Biochemist: The site on this putative TetR family transcriptional regulator from Pseudomonas mixes greasy and charged side chains on its helices. How does a nanobody cover the first kind while accommodating the second?

The target sequence is: MSGRGRPREFDRHEALVKAMLLFWDKGYDGTSLSELMGVMKIKSPSLYAAFGSKEDLFLEALELYWSTVGEEIWSELYKYERAQDSIQAVLLATARILTREDRPHGCFVTQTDLNSPLPNLRVGLKVLRCKPFEMLKNRLRLGQASREIGEHVDCESLANYYGVVQRGMAMVARDGSPRDALEKVAGHAMGNWGAVVPDPLAH

The starting nanobody is: EVQLVESGGGLVQPGRSLTLSCAASGFTISTYLLGWYRQAPGKQRELVAAIFGELIVYADSVKGRFTISRDNAKNSIYLQMNSLRPEDTALYYCAAGGPFKVLYDYWGQGTQVTVSS

Backbone model:
């Protein structure tokens, strides 16, 4: 008889994925511990032993979302030589990824209520909700350094524009807008590139 | 191996200033979300300040008194604490998380700041 090799009571990662999907769909306050235990297929002592608290579990679920779904979208900023192509890829990835049929629509991070009574969560969420705008600004400045984008272009303002478009796409994806409608939004936003970014002098 | 090492804590009189430093090794801080947290006895750990690129966020209780900064060449993060009050007494932690992380991956051991007469 050996205790070595006994199965775990549950797979921690699989349980966290289930919790993330439920929180993403219903939010922190809309999700009960009973519902969490049900989808995670664990009991209260195991939940607290593995994750600490409901707040700790929620934060861990947000991290999982960002490092998976968020990465699927925002890593597109780094895959292309041109900033124009990078911005387009982010918008098209937003349309594709946030409308998948096998999980909640829309963005878990931007949908999380900033009016939560959990002060540490509230401040941390502000950081995470603002990160995409900073990432866009930095990417556009790389395009400026490479002379794709003129030196006098206001990259902060431009980052705000595309960040608002992306956030709006995520919001209406949650409201039920289909992928093809959001791809058209991306097309309209990128069709305006020439009006907001003058043709570069060095090609 | 990734490490964050805080320094600069100590005992200080109310109204005075103190600078905390956090030396990072095993990664380059320039692309990371960086933060200072504090925990007073019997209280939950709270965010004091965070920096990511040009984005800077402060807790309301320290805004206008504390300044977070970084020095990419020295791979270090700083917290300038001015006009210190007894309620700033806490164990202060430096934290770092990768560009796609919600939560910080790495935490320092903490440095004690005590503000008292």
């Amino acid at each position: 008889m050996s205790g070595r090799g006994r199965p775990r009571e549950f797979d921690r990662h699989e349980a966290l994925v289930k919790a993330m999907l439920l929180f993403w769909d219903k939010g922190y306050d809309g999700t009960s511990l009973s519902e969490l235990m049900g989808v995670m297929k664990i009991k209260s002592p195991s939940l607290y032993a593995a994750f600490g608290s409901k707040e700790d579990l929620f934060l861990e679920a947000l991290e999982l979302y960002w490092s998976t779904v968020g990465e699927e979208i925002w890593s597109e900023l780094y895959k292309y030589e041109r900033a124009q192509d990078s911005i387009q890829a982010v918008l098209l990835a937003t349309a594709r990824i946030l409308t998948r049929e096998d999980r909640p629509h829309g963005c878990f991070v931007t949908q999380t209520d900033l009016n939560s009574p959990l002060p540490n969560l509230r401040v941390g969420l502000k950081v995470l909700r603002c990160k995409p705008f900073e990432m866009l600004k930095n990417r556009l400045r790389l395009g400026q350094a490479s002379r794709e984008i003129g030196e006098h272009v206001d990259c902060e303002s431009l980052a705000n524009y595309y960040g608002v478009v992306q956030r709006g796409m995520a919001m209406v994806a949650r409201d039920g807008s289909p992928r093809d409608a959001l791809e058209k939004v991306a097309g309209h936003a990128m069709g305006n590139w020439g009006a907001v970014v003058p043709d570069p002098l060095a090609h | 191996e990734v490490q964050l090492v805080e320094s600069g804590g100590g005992l200080v009189q109310p109204g005075r200033s103190l600078t905390l430093s956090c030396a990072a090794s095993g990664f380059t801080i320039s692309t990371y979300l960086l933060g200072w947290y504090r925990q007073a006895p019997g209280k939950q750990r709270e965010l004091v300040a965070a920096i990511f690129g040009e984005l800077i966020v402060y807790a309301d209780s320290v805004k206008g008194r504390f300044t977070i900064s970084r020095d990419n060449a020295k791979n270090s993060i700083y917290l300038q604490m001015n006009s210190l009050r007894p309620e700033d007494t806490a164990l202060y932690y430096c934290a770092a998380g990768g560009p796609f992380k919600v939560l910080y991956d790495y935490w320092g051991q903490g440095t004690q700041v005590t503000v008292s007469s």

Structural biologist: We can compare candidates, each one substitution away from the parent sequence, meaning the best design so far. All structures and binding effects here are computed, and none is measured. Numbering runs sequentially along each chain, without an antibody scheme.

Biochemist: What does Pro99 to Gln do in the nanobody's CDR3 loop?

Structural biologist: Computed binding goes up. Proline makes a backbone hydrogen bond with target Lys131, whereas glutamine rests against target Tyr78, so its longer reach may help. Gln99 joins the parent sequence.

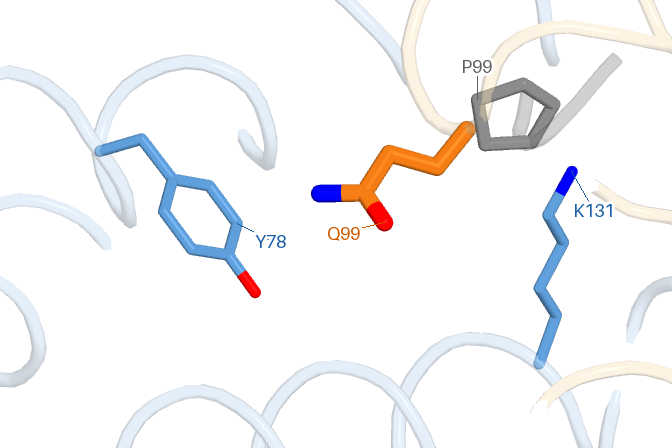
Pro99 to Gln near target Tyr78 and Lys131, with the old side chain gray, the new one orange and target residues blue. Throughout, dashed lines are the polar contacts of just the one model drawn; only those that persist from model to model count as bonds in the text.

Biochemist: And Leu103 to His, in the same loop?

Structural biologist: Predicted binding is weaker, so leucine stays. Leucine lies against target Glu63, while histidine meets target Ser67 and Glu71. Among other shifts, binder Gln99 leaves target Tyr78 and binder Glu54 loses its backbone hydrogen bond to target Glu134. New contacts elsewhere apparently fail to compensate.

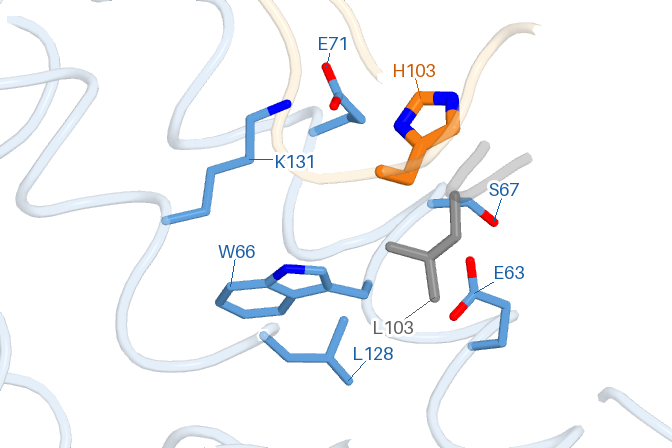
Leu103 to His, with target Glu63, Ser67 and Glu71.

Biochemist: What about Gln99 to Asp?

Structural biologist: That candidate is a far poorer predicted binder. Aspartate gives up target Tyr78 and finds no lasting partner. It is probably too short, and its charge may be costly to leave unpaired.

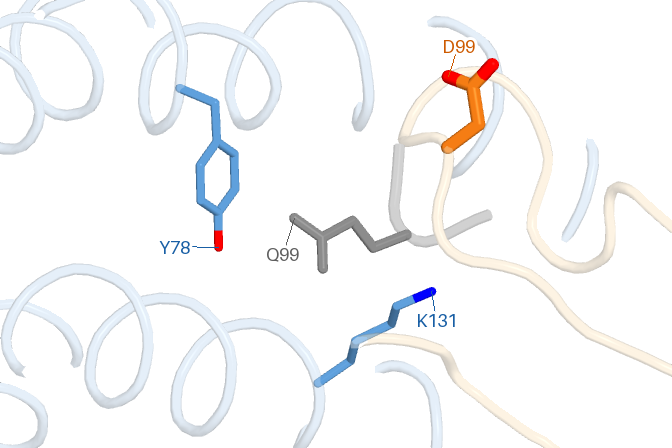
Gln99 to Asp, with target Tyr78 and Lys131.

Biochemist: In CDR2, how does Glu54 to Tyr fare?

Structural biologist: Computed binding goes down sharply. Glutamate forms salt bridges with target Lys137 and Arg141, despite sitting near the target's negative Glu134. The tyrosine candidate cannot be placed reliably, so blaming the loss of those bridges is an inference.

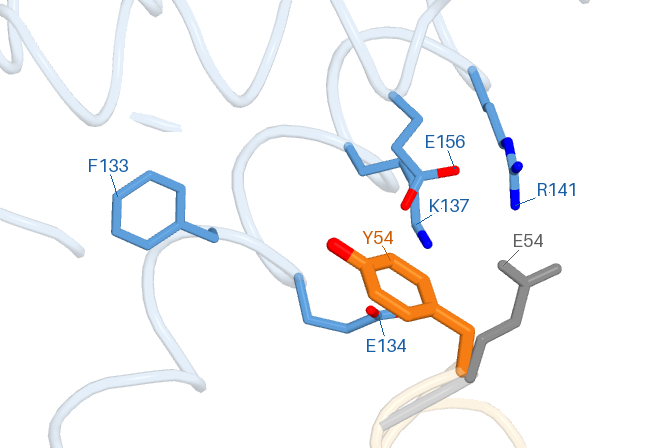
Glu54 to Tyr, overlaid on the earlier pose, with target Glu134, Lys137 and Arg141.

Biochemist: What happens with Gln99 to Tyr?

Structural biologist: Predicted binding is weaker. Tyrosine keeps the contact with target Tyr78, hydrogen bonds to it, touches target Met135 and makes a backbone hydrogen bond with target Lys131. These richer contacts do not explain the decline, and Gln99 stays.

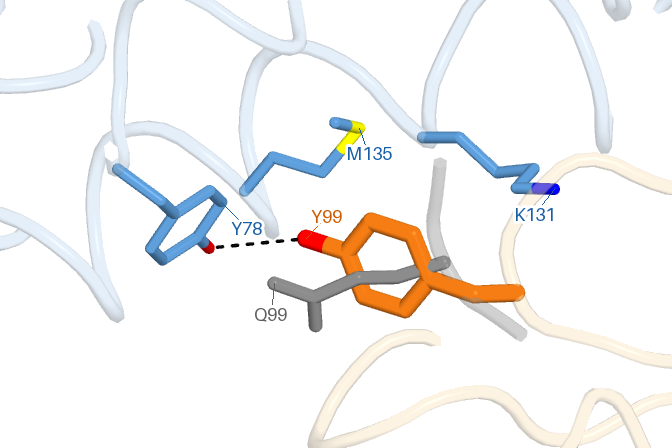
Gln99 to Tyr, with target Tyr78, Lys131 and Met135.

Biochemist: And next door, Phe100 to Tyr?

Structural biologist: Computed binding is about the same. Phenylalanine nestles against target Trp74, Ser75, Tyr78 and Met135, while tyrosine retains only Tyr78. Either ring seems acceptable despite that difference, and the parent sequence keeps Phe100.

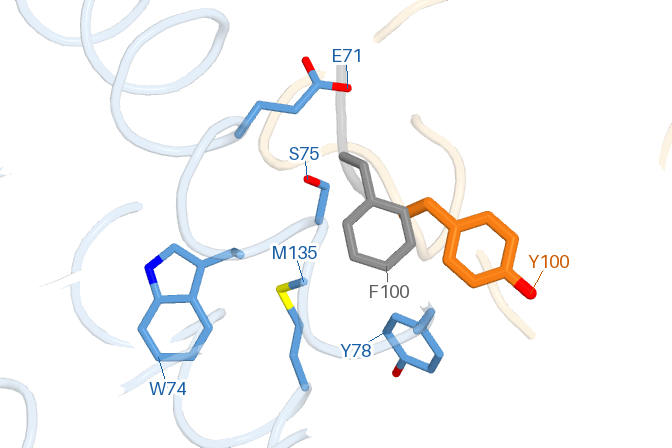
Phe100 to Tyr, with target Trp74, Ser75, Tyr78 and Met135.

Biochemist: What does Phe52 to Tyr do in CDR2?

Structural biologist: It leaves predicted binding essentially unchanged. Both rings lie across target Lys131, Glu134 and Met135, so the hydroxyl appears to add little. Phe52 stays.

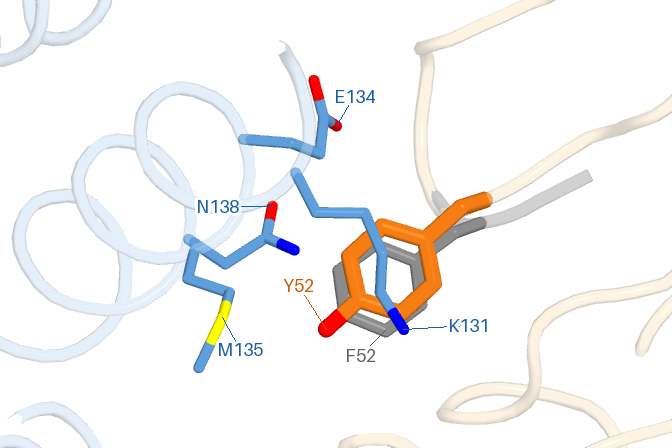
Phe52 to Tyr, with target Lys131, Glu134 and Met135.

Biochemist: How about its neighbour, Gly53 to Leu?

Structural biologist: This is a better predicted binder. Glycine only grazes target Glu134, whereas leucine settles against both Glu134 and target Asn138, plausibly filling empty space. Leu53 enters the parent sequence.

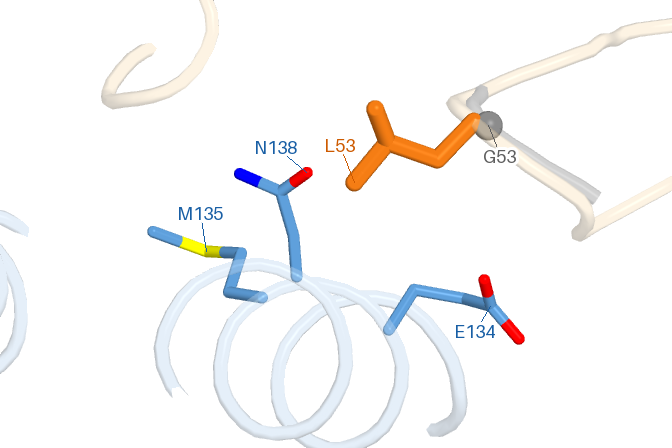
Gly53 to Leu, with target Glu134 and Asn138.

Biochemist: And Glu54 to Lys?

Structural biologist: Predicted binding is much weaker, and no dependable pose emerges. A positive charge replaces the partner of target Lys137 and Arg141 and would presumably repel them. Together with the tyrosine result, this suggests that the negative charge matters.

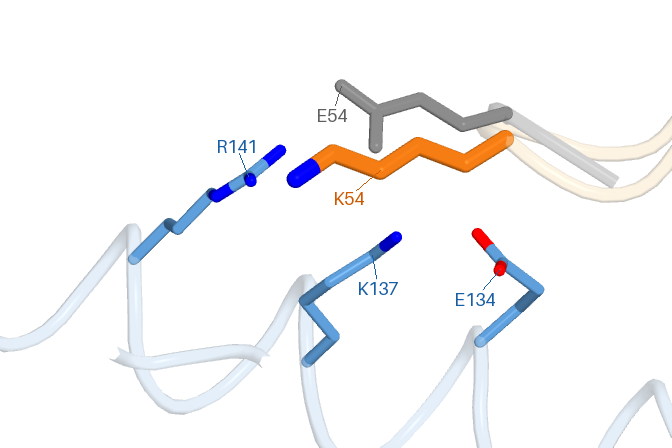
Glu54 to Lys, overlaid on the earlier pose, with target Glu134, Lys137 and Arg141.

Biochemist: What comes of Leu53 to Asn?

Structural biologist: Computed binding goes down, so leucine remains. Asparagine hydrogen bonds to target Glu134 and Asn138, the residues leucine covers, but CDR3 loses contacts with target Ser75, Tyr78 and Leu128. Nonpolar bulk may serve better here, since new hydrogen bonds must first displace bonds to water.

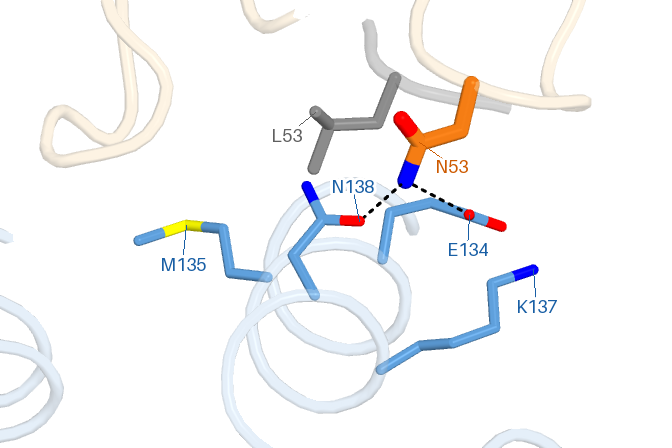
Leu53 to Asn, with target Glu134 and Asn138.

Biochemist: How does Phe52 to Ile compare?

Structural biologist: It is a much poorer predicted binder. Isoleucine still touches target Lys131 and Glu134 but misses Met135, and contacts shift elsewhere in CDR2 and CDR3. A short, branched side chain probably cannot span what a flat ring covers.

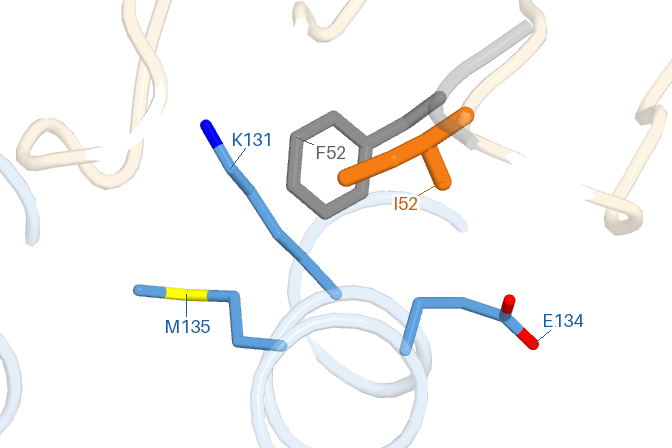
Phe52 to Ile, with target Lys131, Glu134 and Met135.

Biochemist: And Phe52 to Ala?

Structural biologist: Computed binding drops steeply. The pose is too uncertain to describe new contacts, but alanine lacks the ring that covers target Lys131, Glu134 and Met135. With tyrosine tolerated and isoleucine costly, the position appears to need an aromatic residue.

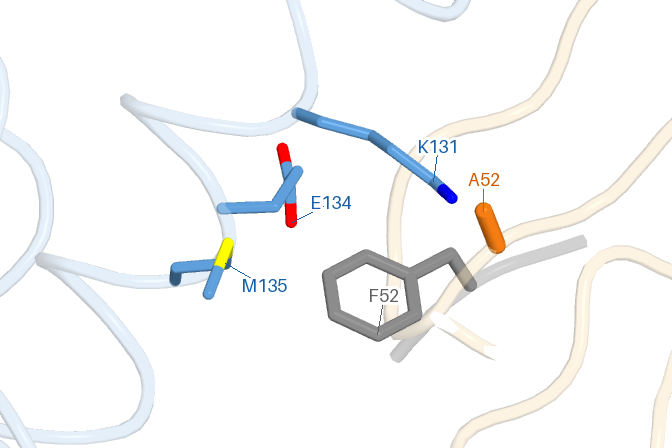
Phe52 to Ala, with target Lys131, Glu134 and Met135.

Biochemist: In CDR1, what does Leu33 to Gln do?

Structural biologist: Predicted binding is much stronger. Leucine touches target Val127, while glutamine lies along target Lys131 and hydrogen bonds to it. Binder Leu55 now covers Val127 and adds a backbone hydrogen bond to target Glu134, although binder Phe100 leaves target Tyr78. The gain may reflect both the new polar partner and this resettling. Gln33 is carried into the parent sequence.

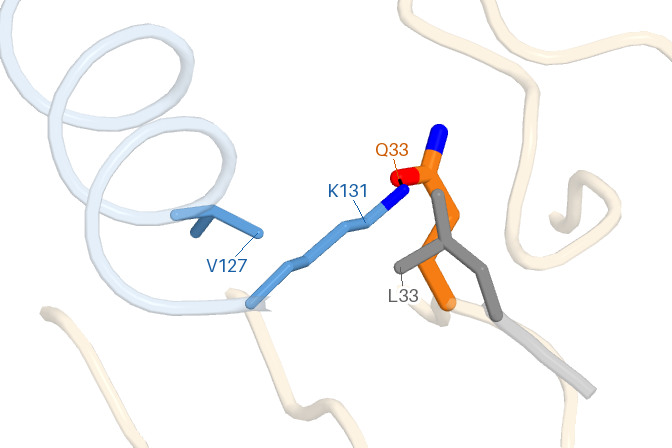
Leu33 to Gln, with target Val127 and Lys131.

Biochemist: Back in CDR3, what about Phe100 to Leu?

Structural biologist: Computed binding goes down. In the current parent sequence, the ring contacts target Trp66, Gly70, Glu71, Trp74 and Met135. Leucine reaches only Trp66 and Glu71, and presumably fills this space less well than an aromatic side chain.

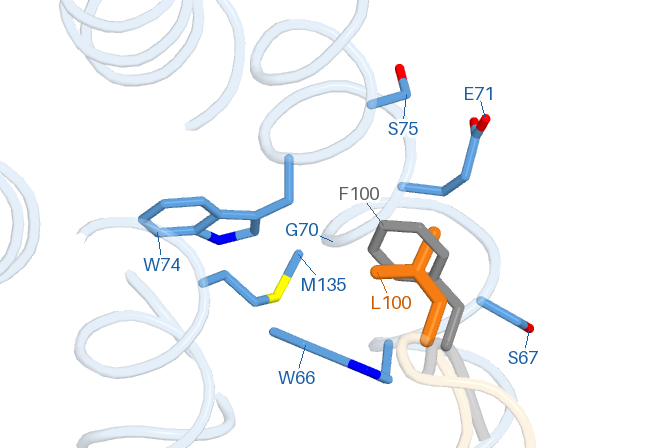
Phe100 to Leu, with target Trp66, Gly70, Glu71, Trp74 and Met135.

Biochemist: And Lys101 to Ile?

Structural biologist: The candidate is a poorer predicted binder, so lysine stays. Isoleucine preserves the backbone hydrogen bond to target Lys131 but loses the packing and salt bridge with target Glu63, which likely accounts for the cost. Binder Leu55 also loses its backbone hydrogen bond to target Glu134.

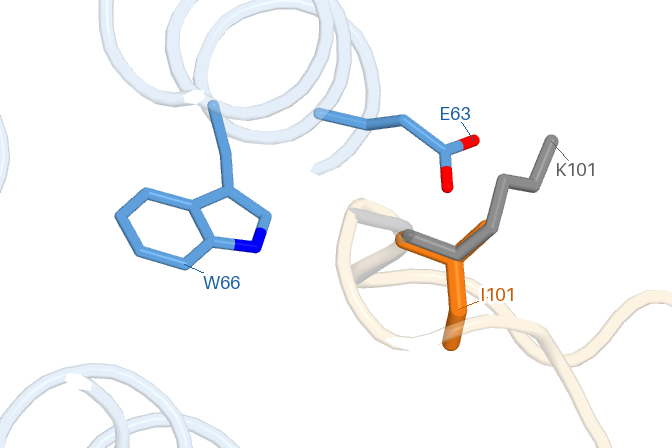
Lys101 to Ile, with target Glu63 and Trp66.

Biochemist: Which candidate ranks highest overall?

Structural biologist: The one combining Pro99 to Gln, Gly53 to Leu and Leu33 to Gln. Its predicted binding is far stronger than the starting nanobody's, and its interface is modelled with confidence.

Its sequence is: EVQLVESGGGLVQPGRSLTLSCAASGFTISTYQLGWYRQAPGKQRELVAAIFLELIVYADSVKGRFTISRDNAKNSIYLQMNSLRPEDTALYYCAAGGQFKVLYDYWGQGTQVTVSS

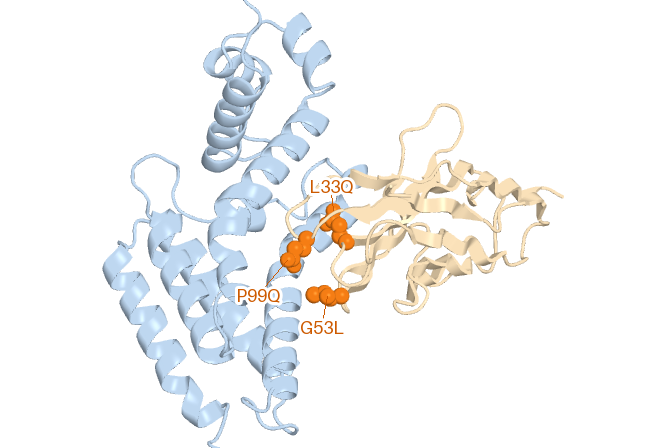
The whole final complex, with the target pale blue, the binder pale orange and the side chains that differ from the start as orange spheres.

Biochemist: So what does this target want from a binder?

Structural biologist: The predictions favor aromatic rings at binder positions 52 and 100, the first over target Lys131, Glu134 and Met135, the second beside the target's aromatic residues. They also favor matched charges, with binder Glu54 facing target Lys137 and Arg141, and binder Lys101 facing target Glu63. Glutamine suits positions 33 and 99, reaching target Lys131 and Tyr78 respectively, while leucine supplies packing at 53 and 103. Binder Leu47, Leu55, Val57 and Val102 cover largely nonpolar surface, though no candidate varies them.

The predictions argue against removing either ring, losing either charge pairing, placing aspartate or tyrosine at 99, or using asparagine at 53 or histidine at 103. Extra hydrogen bonds alone do not ensure stronger predicted binding, so the favored side chain is one whose shape and charge both suit its patch of the target.